# Mutating a helical minibinder against a fungal cupin domain

The target was a cupin type-2 domain-containing protein from leotiomyceta. Its binding site was a largely hydrophobic surface of β-strands, with charged side chains and a polar loop alongside.

Target sequence: MPSTIIRNTASASSSSSEAAPSTRKGDGAHFVGDVWIDAVFADAATATTAVSVANVTFTPCARTNWHTHRDGQVLRVLAGSGWIADKGGEPRRVRTGDMVWSPPGTVHWHGADDGAYMTHLAVTLGTSDWHEAVSDEEYAKKG

Starting binder, 63 residues: NDSLKRFVRIMALLSSLLNPEQQDELAEEFYESADRLGPTDIEEITKTFIKAFQKIMDKLAKQ

Co-folded model of the target and the binder:
């Protein structure tokens, strides 16, 4: 019997105006290394309680800049292994299945391990404030 | 109507991050907050749900 593709129609909008899914490369102003983003949902920029959801894939050693989210951010690690660090604290490893809560105003970074890539879901609440790149020296603090 | 669709999507996405017991806590927190607010529009209901979710995440971080 041949293979059958069972389309995921439960997640699809009935609207024909939605563009085909496309992966975009993360902005070099916000990331170090190669980061790839699949948007799932994004509110208009003017929403008071804006919510955005994306799947974010980091190649080995790639990471975000230091940043904050006005109303917090949840990460769910979907694959691979990586790190999260709050400014002034030690990096902490995260693995597939882990959930991370970064409260409002917490300056942090997250990214892949040096020996593996990582994909996580990001649920971002409110506006984001992007700070400086995480240097190789700072990244090396993970061990 | 777009606001209603947004609320349903946000509710589904945020709830999916939680296990059943945490989902029950979220529902209770949301209900209490919405009850105190009284009748209102869907945008305020959505904001109330997001705040309830933040409270649940804060509780989880303290465990």
């Amino acid at each position: 019997m041949p293979s059958t593709i069972i389309r995921n129609t439960a997640s699809a909008s009935s609207s024909s105006s939605e563009a085909a899914p496309s992966t975009r490369k993360g902005d070099g102003a916000h990331f170090v290394g190669d980061v790839w983003i699949d948007a799932v949902f994004a509110d208009a920029a003017t929403a008071t309680t804006a919510v955005s959801v994306a799947n974010v894939t980091f190649t080995p050693c790639a990471r975000t800049n230091w940043h904050t989210h006005r109303d917090g951010q949840v990460l769910r690690v979907l694959a691979g292994s990586g790190w999260i660090a709050d400014k002034g604290g030690e990096p902490r490893r995260v693995r597939t299945g882990d959930m991370v809560w970064s409260p409002p105003g917490t300056v942090h970074w997250h990214g892949a391990d040096d020996g593996a890539y990582m994909t996580h879901l990001a649920v971002t609440l409110g506006t984001s404030d992007w700070h400086e790149a995480v240097s190789d020296e700072e990244y090396a603090k993970k061990g | 109507n777009d606001s209603l669709k947004r609320f349903v999507r946000i509710m589904a996405l945020l709830s999916s991050l939680l296990n059943p017991e945490q989902q029950d806590e979220l529902a209770e927190e949301f209900y209490e907050s919405a009850d105190r607010l009284g009748p209102t529009d869907i945008e305020e209901i959505t904001k109330t749900f997001i705040k309830a979710f933040q409270k649940i995440m804060d509780k989880l971080a303290k465990q």

The binder used its first and third helices. Helix 1 met target F41, D43, T49, V51, V53, V74, R76 and V123, while helix 3 met target T49, V51, D71, V74, M99 and W101.

All structures, and all gains or losses in binding, were computed rather than measured. Each mutant was compared with its parent, the best design at that point.

## M57K

Binder M57, on helix 3, lay against target V74, M99 and W101. When M57K was introduced, predicted binding was greatly weakened. No reliable binding arrangement emerged, plausibly because this hydrophobic patch could not compensate for burying a charge. The parent was kept.

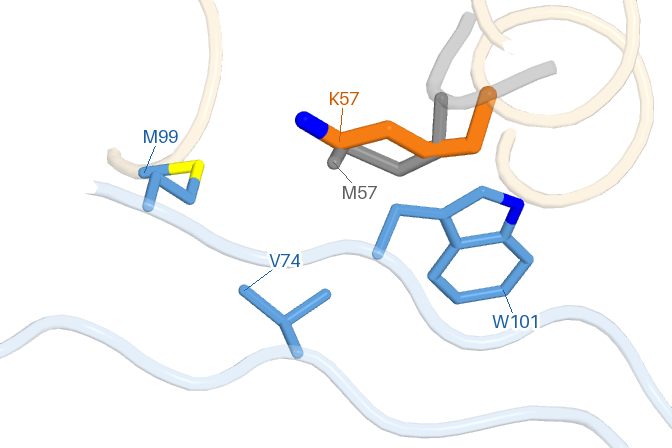
M57K beside target V74, M99 and W101, with the old side chain gray, the new one orange and target residues blue. Throughout, dashed lines are the polar contacts of just the one model drawn; only those that persist from model to model count as bonds in the text.

## D58E

Binder D58, on helix 3, hydrogen-bonded to target W101. D58E had no appreciable effect on modelled binding and was not adopted. Glutamate kept the bond and also rested against the tryptophan, suggesting that the carboxylate mattered more than side-chain length.

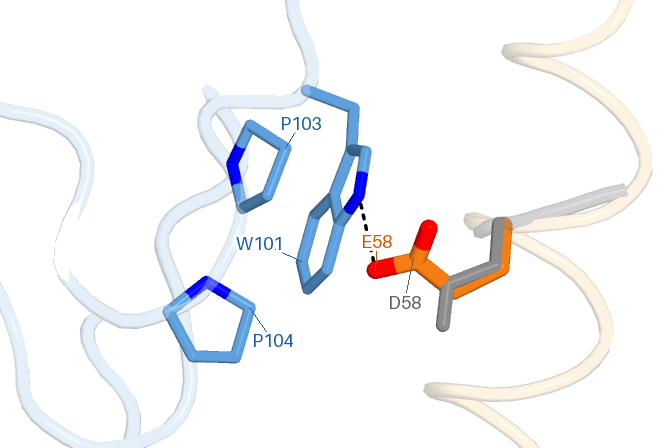
D58E with target W101, P103 and P104.

## I10M, F53H and A61P

In the binder, I10 touched target F41 and V51, F53 touched target V74, and A61 grazed target W101. The prediction for I10M, F53H and A61P was a large setback, and they were dropped. The complex could not be modelled with confidence. A polar histidine on a hydrophobic surface or a proline in helix 3 could have been responsible, but no mutation was isolated.

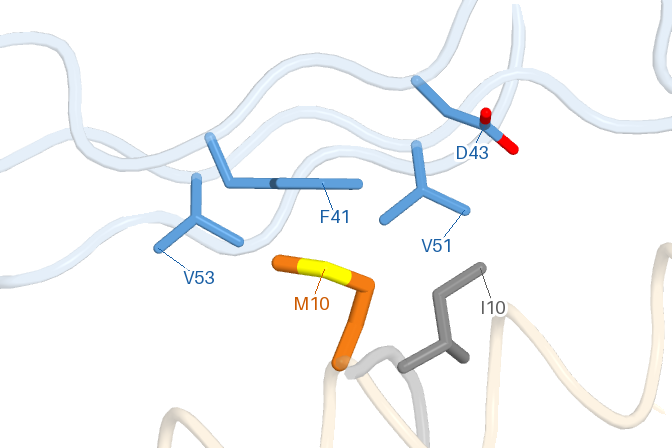
I10M with target F41, D43, V51 and V53.

## R9M, I10L and D58P

Binder R9 and I10 shared target F41, I10 also reached target V51, and binder D58 bonded to target W101. Together, R9M, I10L and D58P made the binder less sticky in the model, so the parent stayed.

Binder L10 and L13 no longer reached target F41, and binder M57 lost target V74. Binder P58 and Q54 lay against target W101, but the hydrogen bond was gone. Either helix could have contributed to the loss.

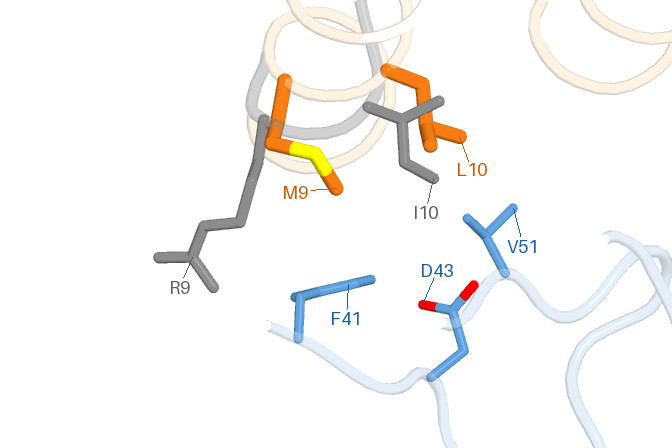
I10L and R9M with target F41, D43 and V51.

## Q54M

Binder Q54, on helix 3, hydrogen-bonded to the backbone of target D71. With Q54M, the binder's predicted hold tightened, and this mutant became the parent.

Methionine settled against target D71 and W101, and binder R6 gained a hydrogen bond to target T49. A flexible nonpolar side chain beside the tryptophan was probably worth more than the glutamine's bond, which had to compete with water.

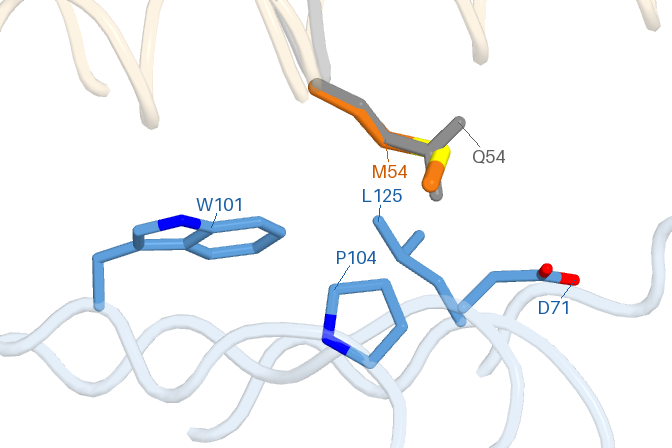
Q54M with target D71, W101, P104 and L125.

## M57W

Binder M57 occupied the patch formed by target V74, M99 and W101. M57W read as a large loss in predicted affinity and was discarded. The binder adopted a different placement, with W57 against target V53 and L121. The rigid indole was probably too bulky for the original patch.

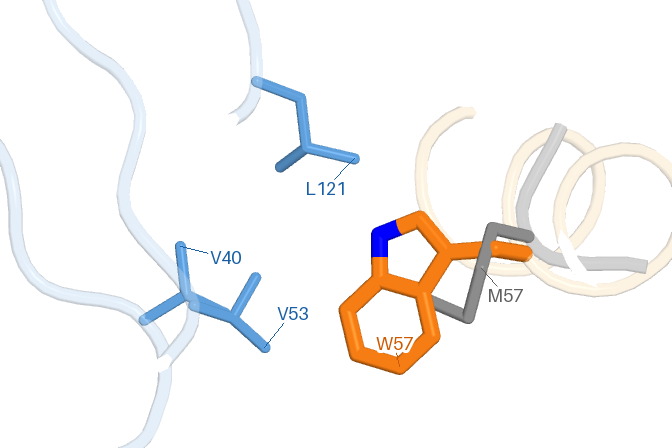
M57W with target V40, V53 and L121, the old binder laid onto the new pose.

## M57I

M57I put a β-branched side chain where methionine met target V74, M99 and W101. When it entered the parent, computed binding weakened, so methionine stayed.

Isoleucine kept the same partners, but contacts shifted nearby: target L125 passed from binder F53 to M54, while binder L14 and L17 gained packing against target V123 and R76, respectively. Hydrophobicity alone seemed insufficient, with the patch preferring methionine's slender, flexible shape.

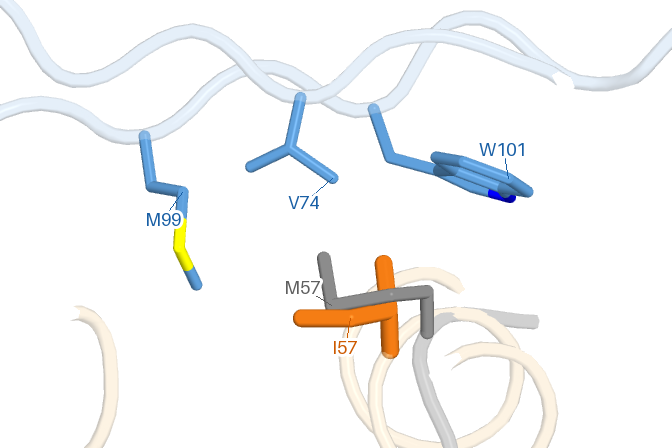
M57I with target V74, M99 and W101.

## R6N, E43Q and M57I

Binder R6 formed a salt bridge with target D43 and hydrogen bonds with target T49. Binder E43 brushed target T48, and binder M57 filled its hydrophobic patch. Introduced together, R6N, E43Q and M57I impaired predicted binding and were not kept.

Asparagine touched target F41 and D43 without the arginine's polar bonds, and binder K47 lost its packing against target T49. Since M57I was unfavorable alone, the cost of the other mutations remained uncertain.

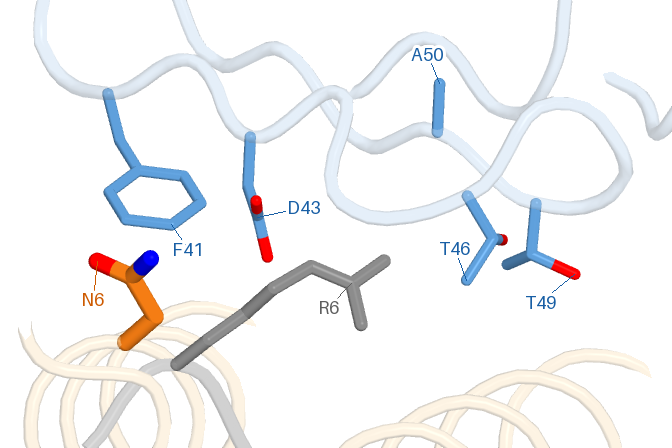
R6N with target F41, D43 and T49.

## R9Y, K47A and A61R

Binder R9 lay on target F41 and bonded to the target V40 backbone, binder K47 met target T49, and binder A61 skimmed target W101. R9Y, K47A and A61R added up to a neutral change in the prediction, leaving the parent in place.

Tyrosine retained target F41 and the new arginine reached target W101 and P103, but binder I10 and L13 lost target F41, and A47 scarcely reached target T49. Gains and losses may have cancelled.

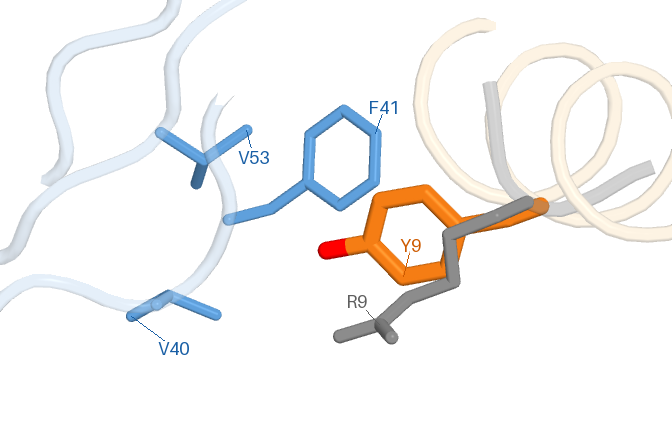
R9Y with target V40, F41 and V53.

## L17A, I50Q and A61V

Binder L17 sat against target V74 and V123, with a backbone hydrogen bond to target R76. Binder I50 covered target V51, and binder A61 lightly touched target W101. L17A, I50Q and A61V left the binder far less sticky by prediction and were rejected.

No dependable complex was obtained. Shrinking one hydrophobic contact and making another polar probably undermined the interface, although the individual effects could not be separated.

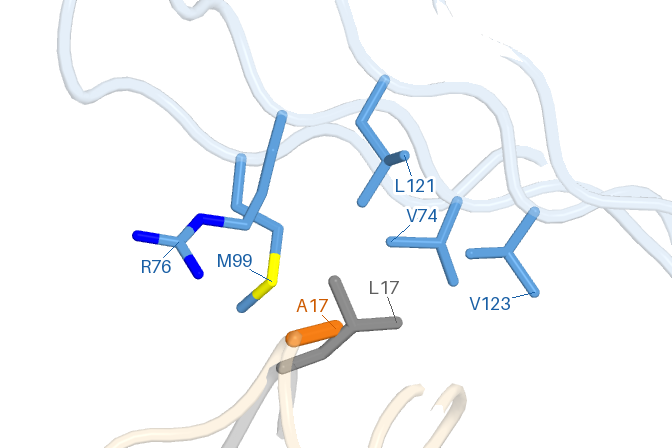
L17A with target V74, R76 and V123.

## A12G, A34V and K62A

Binder A12, A34 and K62, on helices 1, 2 and 3 respectively, made no persistent contact with the target. With A12G, A34V and K62A, the modelled hold tightened, and all three were carried forward.

The replacements made no persistent contact either, and binder R6 lost one hydrogen bond to target T49. The contacts did not explain the gain, and no single mutation could be credited.

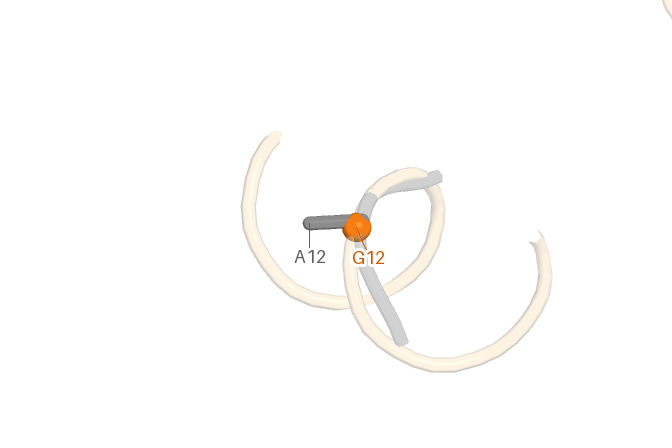
A12G, with no target residue close enough to be drawn.

## D58L

Binder D58 accepted a hydrogen bond from target W101. The computed verdict on D58L was a loss in affinity, so aspartate stayed. Leucine only grazed the tryptophan and could not bond to its indole NH. Alongside the tolerated glutamate, this suggested that the position needed a hydrogen-bond acceptor.

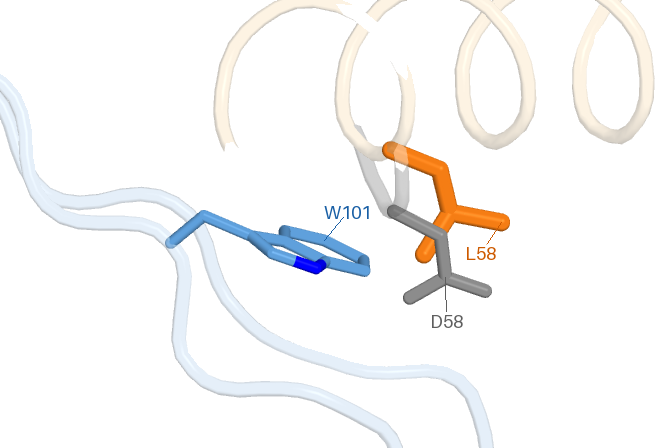
D58L with target W101.

## R6H

Binder R6, on helix 1, paired with target D43 and bonded to the target T49 backbone. When R6H was introduced, predicted binding weakened, and the parent was retained.

Histidine still touched and hydrogen-bonded to target D43, but the salt bridge and backbone bond disappeared. Like asparagine, it probably lacked the reach and dependable positive charge to engage both parts of the loop.

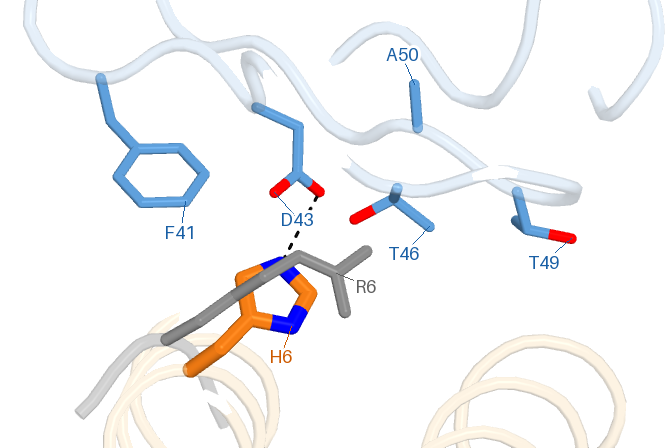
R6H with target F41, D43 and T49.

## R9K

Binder R9 rested on target F41 and bonded to the target V40 backbone. R9K had essentially no effect on computed binding and was not adopted. Lysine kept the ring contact without the bond, suggesting that the side chain's aliphatic stretch did the useful work.

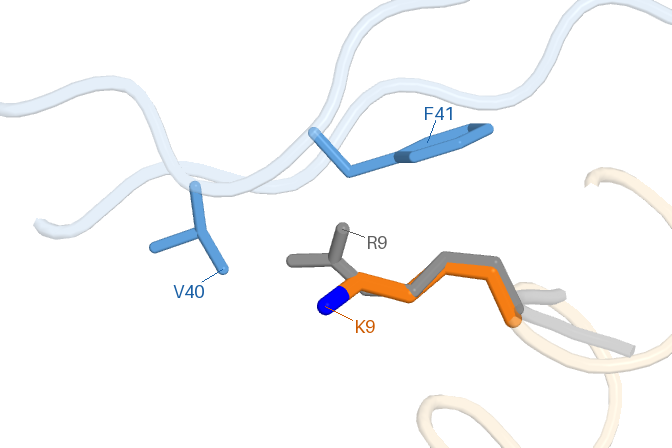
R9K with target V40 and F41.

## L13V, F53Y and L60Y

Binder L13 contacted target F41 and V53, binder F53 contacted target V74 and L125, and binder L60 just reached target M99. L13V, F53Y and L60Y amounted to a large predicted setback and were dropped.

Valine kept its partners, but binder Y53 lost target L125 and binder Y60 made no lasting contact. Binder L17 lost target V123 and binder I50 lost target V51, despite some new packing by binder L14 and L17. The altered shapes may have disturbed how both helices sat, with no one mutation demonstrably responsible.

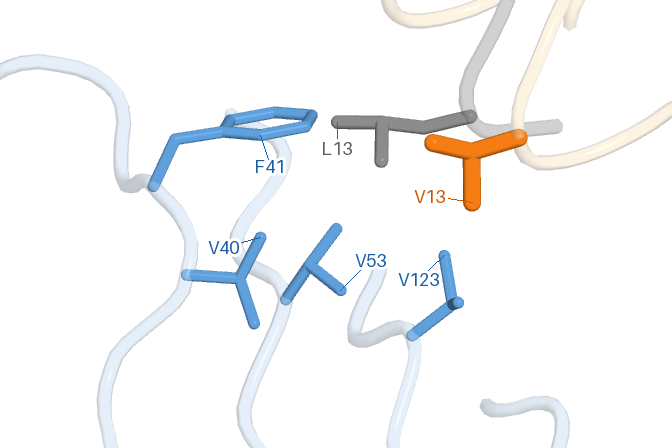
L13V with target V40, F41, V53 and V123.

## A61Q

Binder A61, near the end of helix 3, made only glancing contact with target W101. A61Q rendered the binder less sticky in the model and was set aside. Glutamine pressed against the tryptophan, so closer contact brought no benefit. Partly burying its amide without a hydrogen bond may have carried a cost.

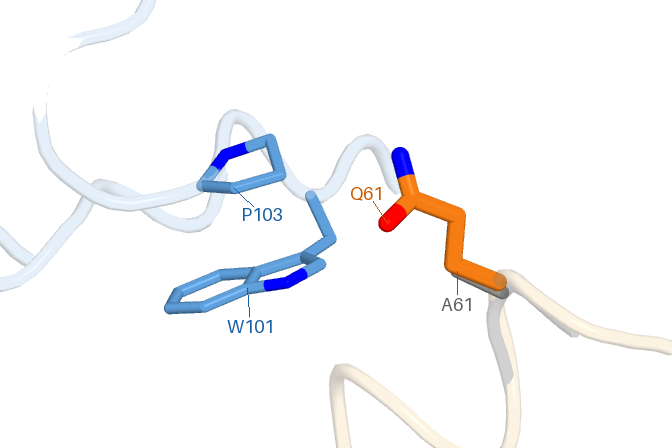
A61Q with target W101 and P103.

## A61L

A61L placed a larger hydrophobic side chain where alanine grazed target W101. With it, the binder's predicted hold loosened greatly, and alanine stayed.

Leucine also lay against the tryptophan. Crowding by a branched side chain was possible, while the long, flexible arginine tolerated earlier, among other mutations, may have bent clear. The contacts alone did not explain so large a loss.

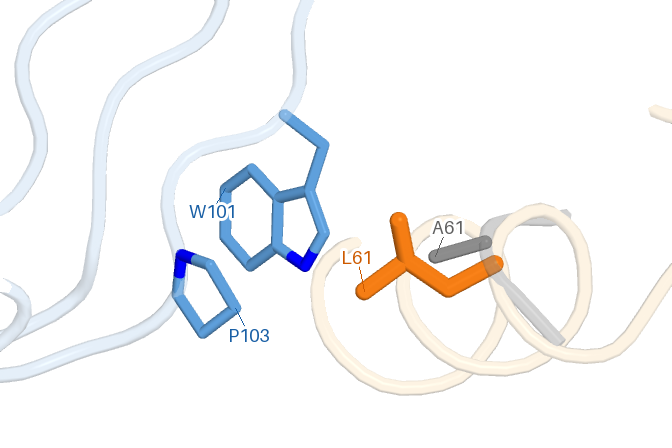
A61L with target W101 and P103.

## I10M

Binder I10, on helix 1, lay against target F41 and V51. I10M read as no real difference in expected affinity, and the parent stayed.

Methionine kept both partners. Binder R6, L13 and L14 gained packing, while R6 lost its bond to the target T49 backbone. This tolerance pointed toward F53H or A61P as the trouble in the earlier triple mutant, although that had a different parent.

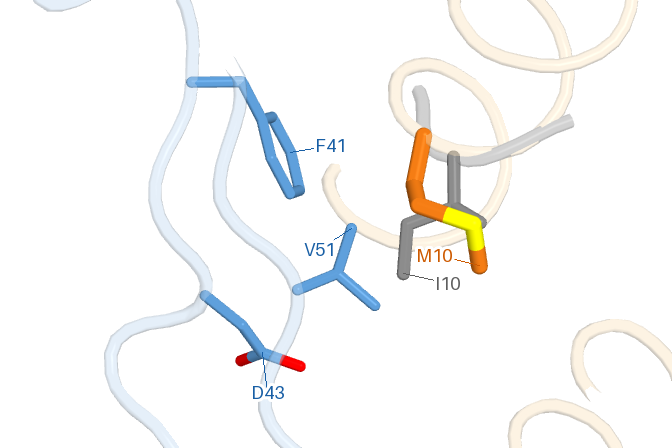
I10M with target F41, D43 and V51.

## K47E

Binder K47, on helix 3, only brushed target T49 in this parent. When K47E was introduced, predicted binding improved, and the mutation was kept.

Glutamate nestled against target T48 and T49 and hydrogen-bonded to both the backbone and side chain of T49. The loop apparently offered donors that a carboxylate could use and that lysine or alanine could not.

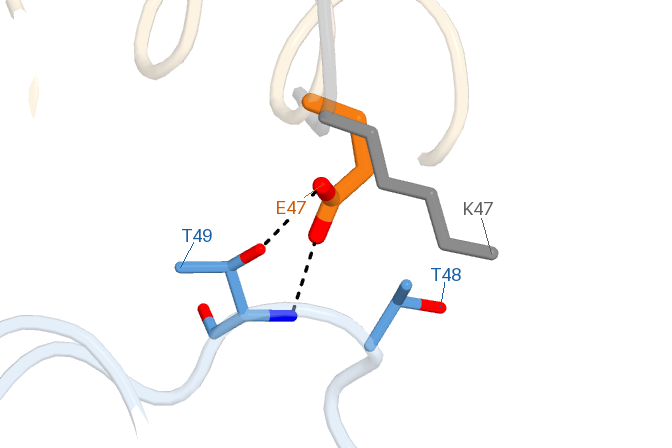
K47E with target T48 and T49.

## The final design: A12G, A34V, K47E, Q54M and K62A

The best design carried these five mutations. It was predicted to bind far better than the starting binder, and its interface was modelled with confidence.

Final sequence: NDSLKRFVRIMGLLSSLLNPEQQDELAEEFYESVDRLGPTDIEEITETFIKAFMKIMDKLAAQ

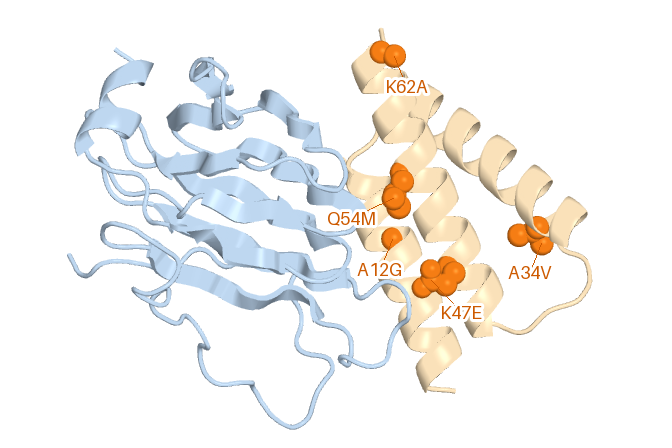
The whole final complex, with the target pale blue, the binder pale orange and side chains that differ from the start as orange spheres.

## What this target wants from a binder

The predictions favored a hydrophobic center with closely fitting side chains. Binder I10, L13 and L17 covered target F41, V51, V53, V74 and V123, with binder I50 and F53 joining from helix 3. Position 10 accepted methionine. The others were changed only in combinations, all of which fared badly. Methionine was preferred to glutamine at binder position 54, and was the best residue tried at 57, against target V74, M99 and W101.

Around that center, the predictions favored specific polar partners: arginine at binder position 6 for target D43 and T49, glutamate at 47 for target T48 and T49, and aspartate or glutamate at 58 for target W101. Binder position 9 was more forgiving, with arginine or lysine lying on target F41.

The predictions argued against charge, bulk or β-branching at binder position 57, shorter neutral residues at 6, and removal of the acceptor at 58. Both mutants that put proline in helix 3 fared poorly, though each carried other changes. At binder position 61, alanine was favored over glutamine and especially leucine, even though both made closer contact with the target.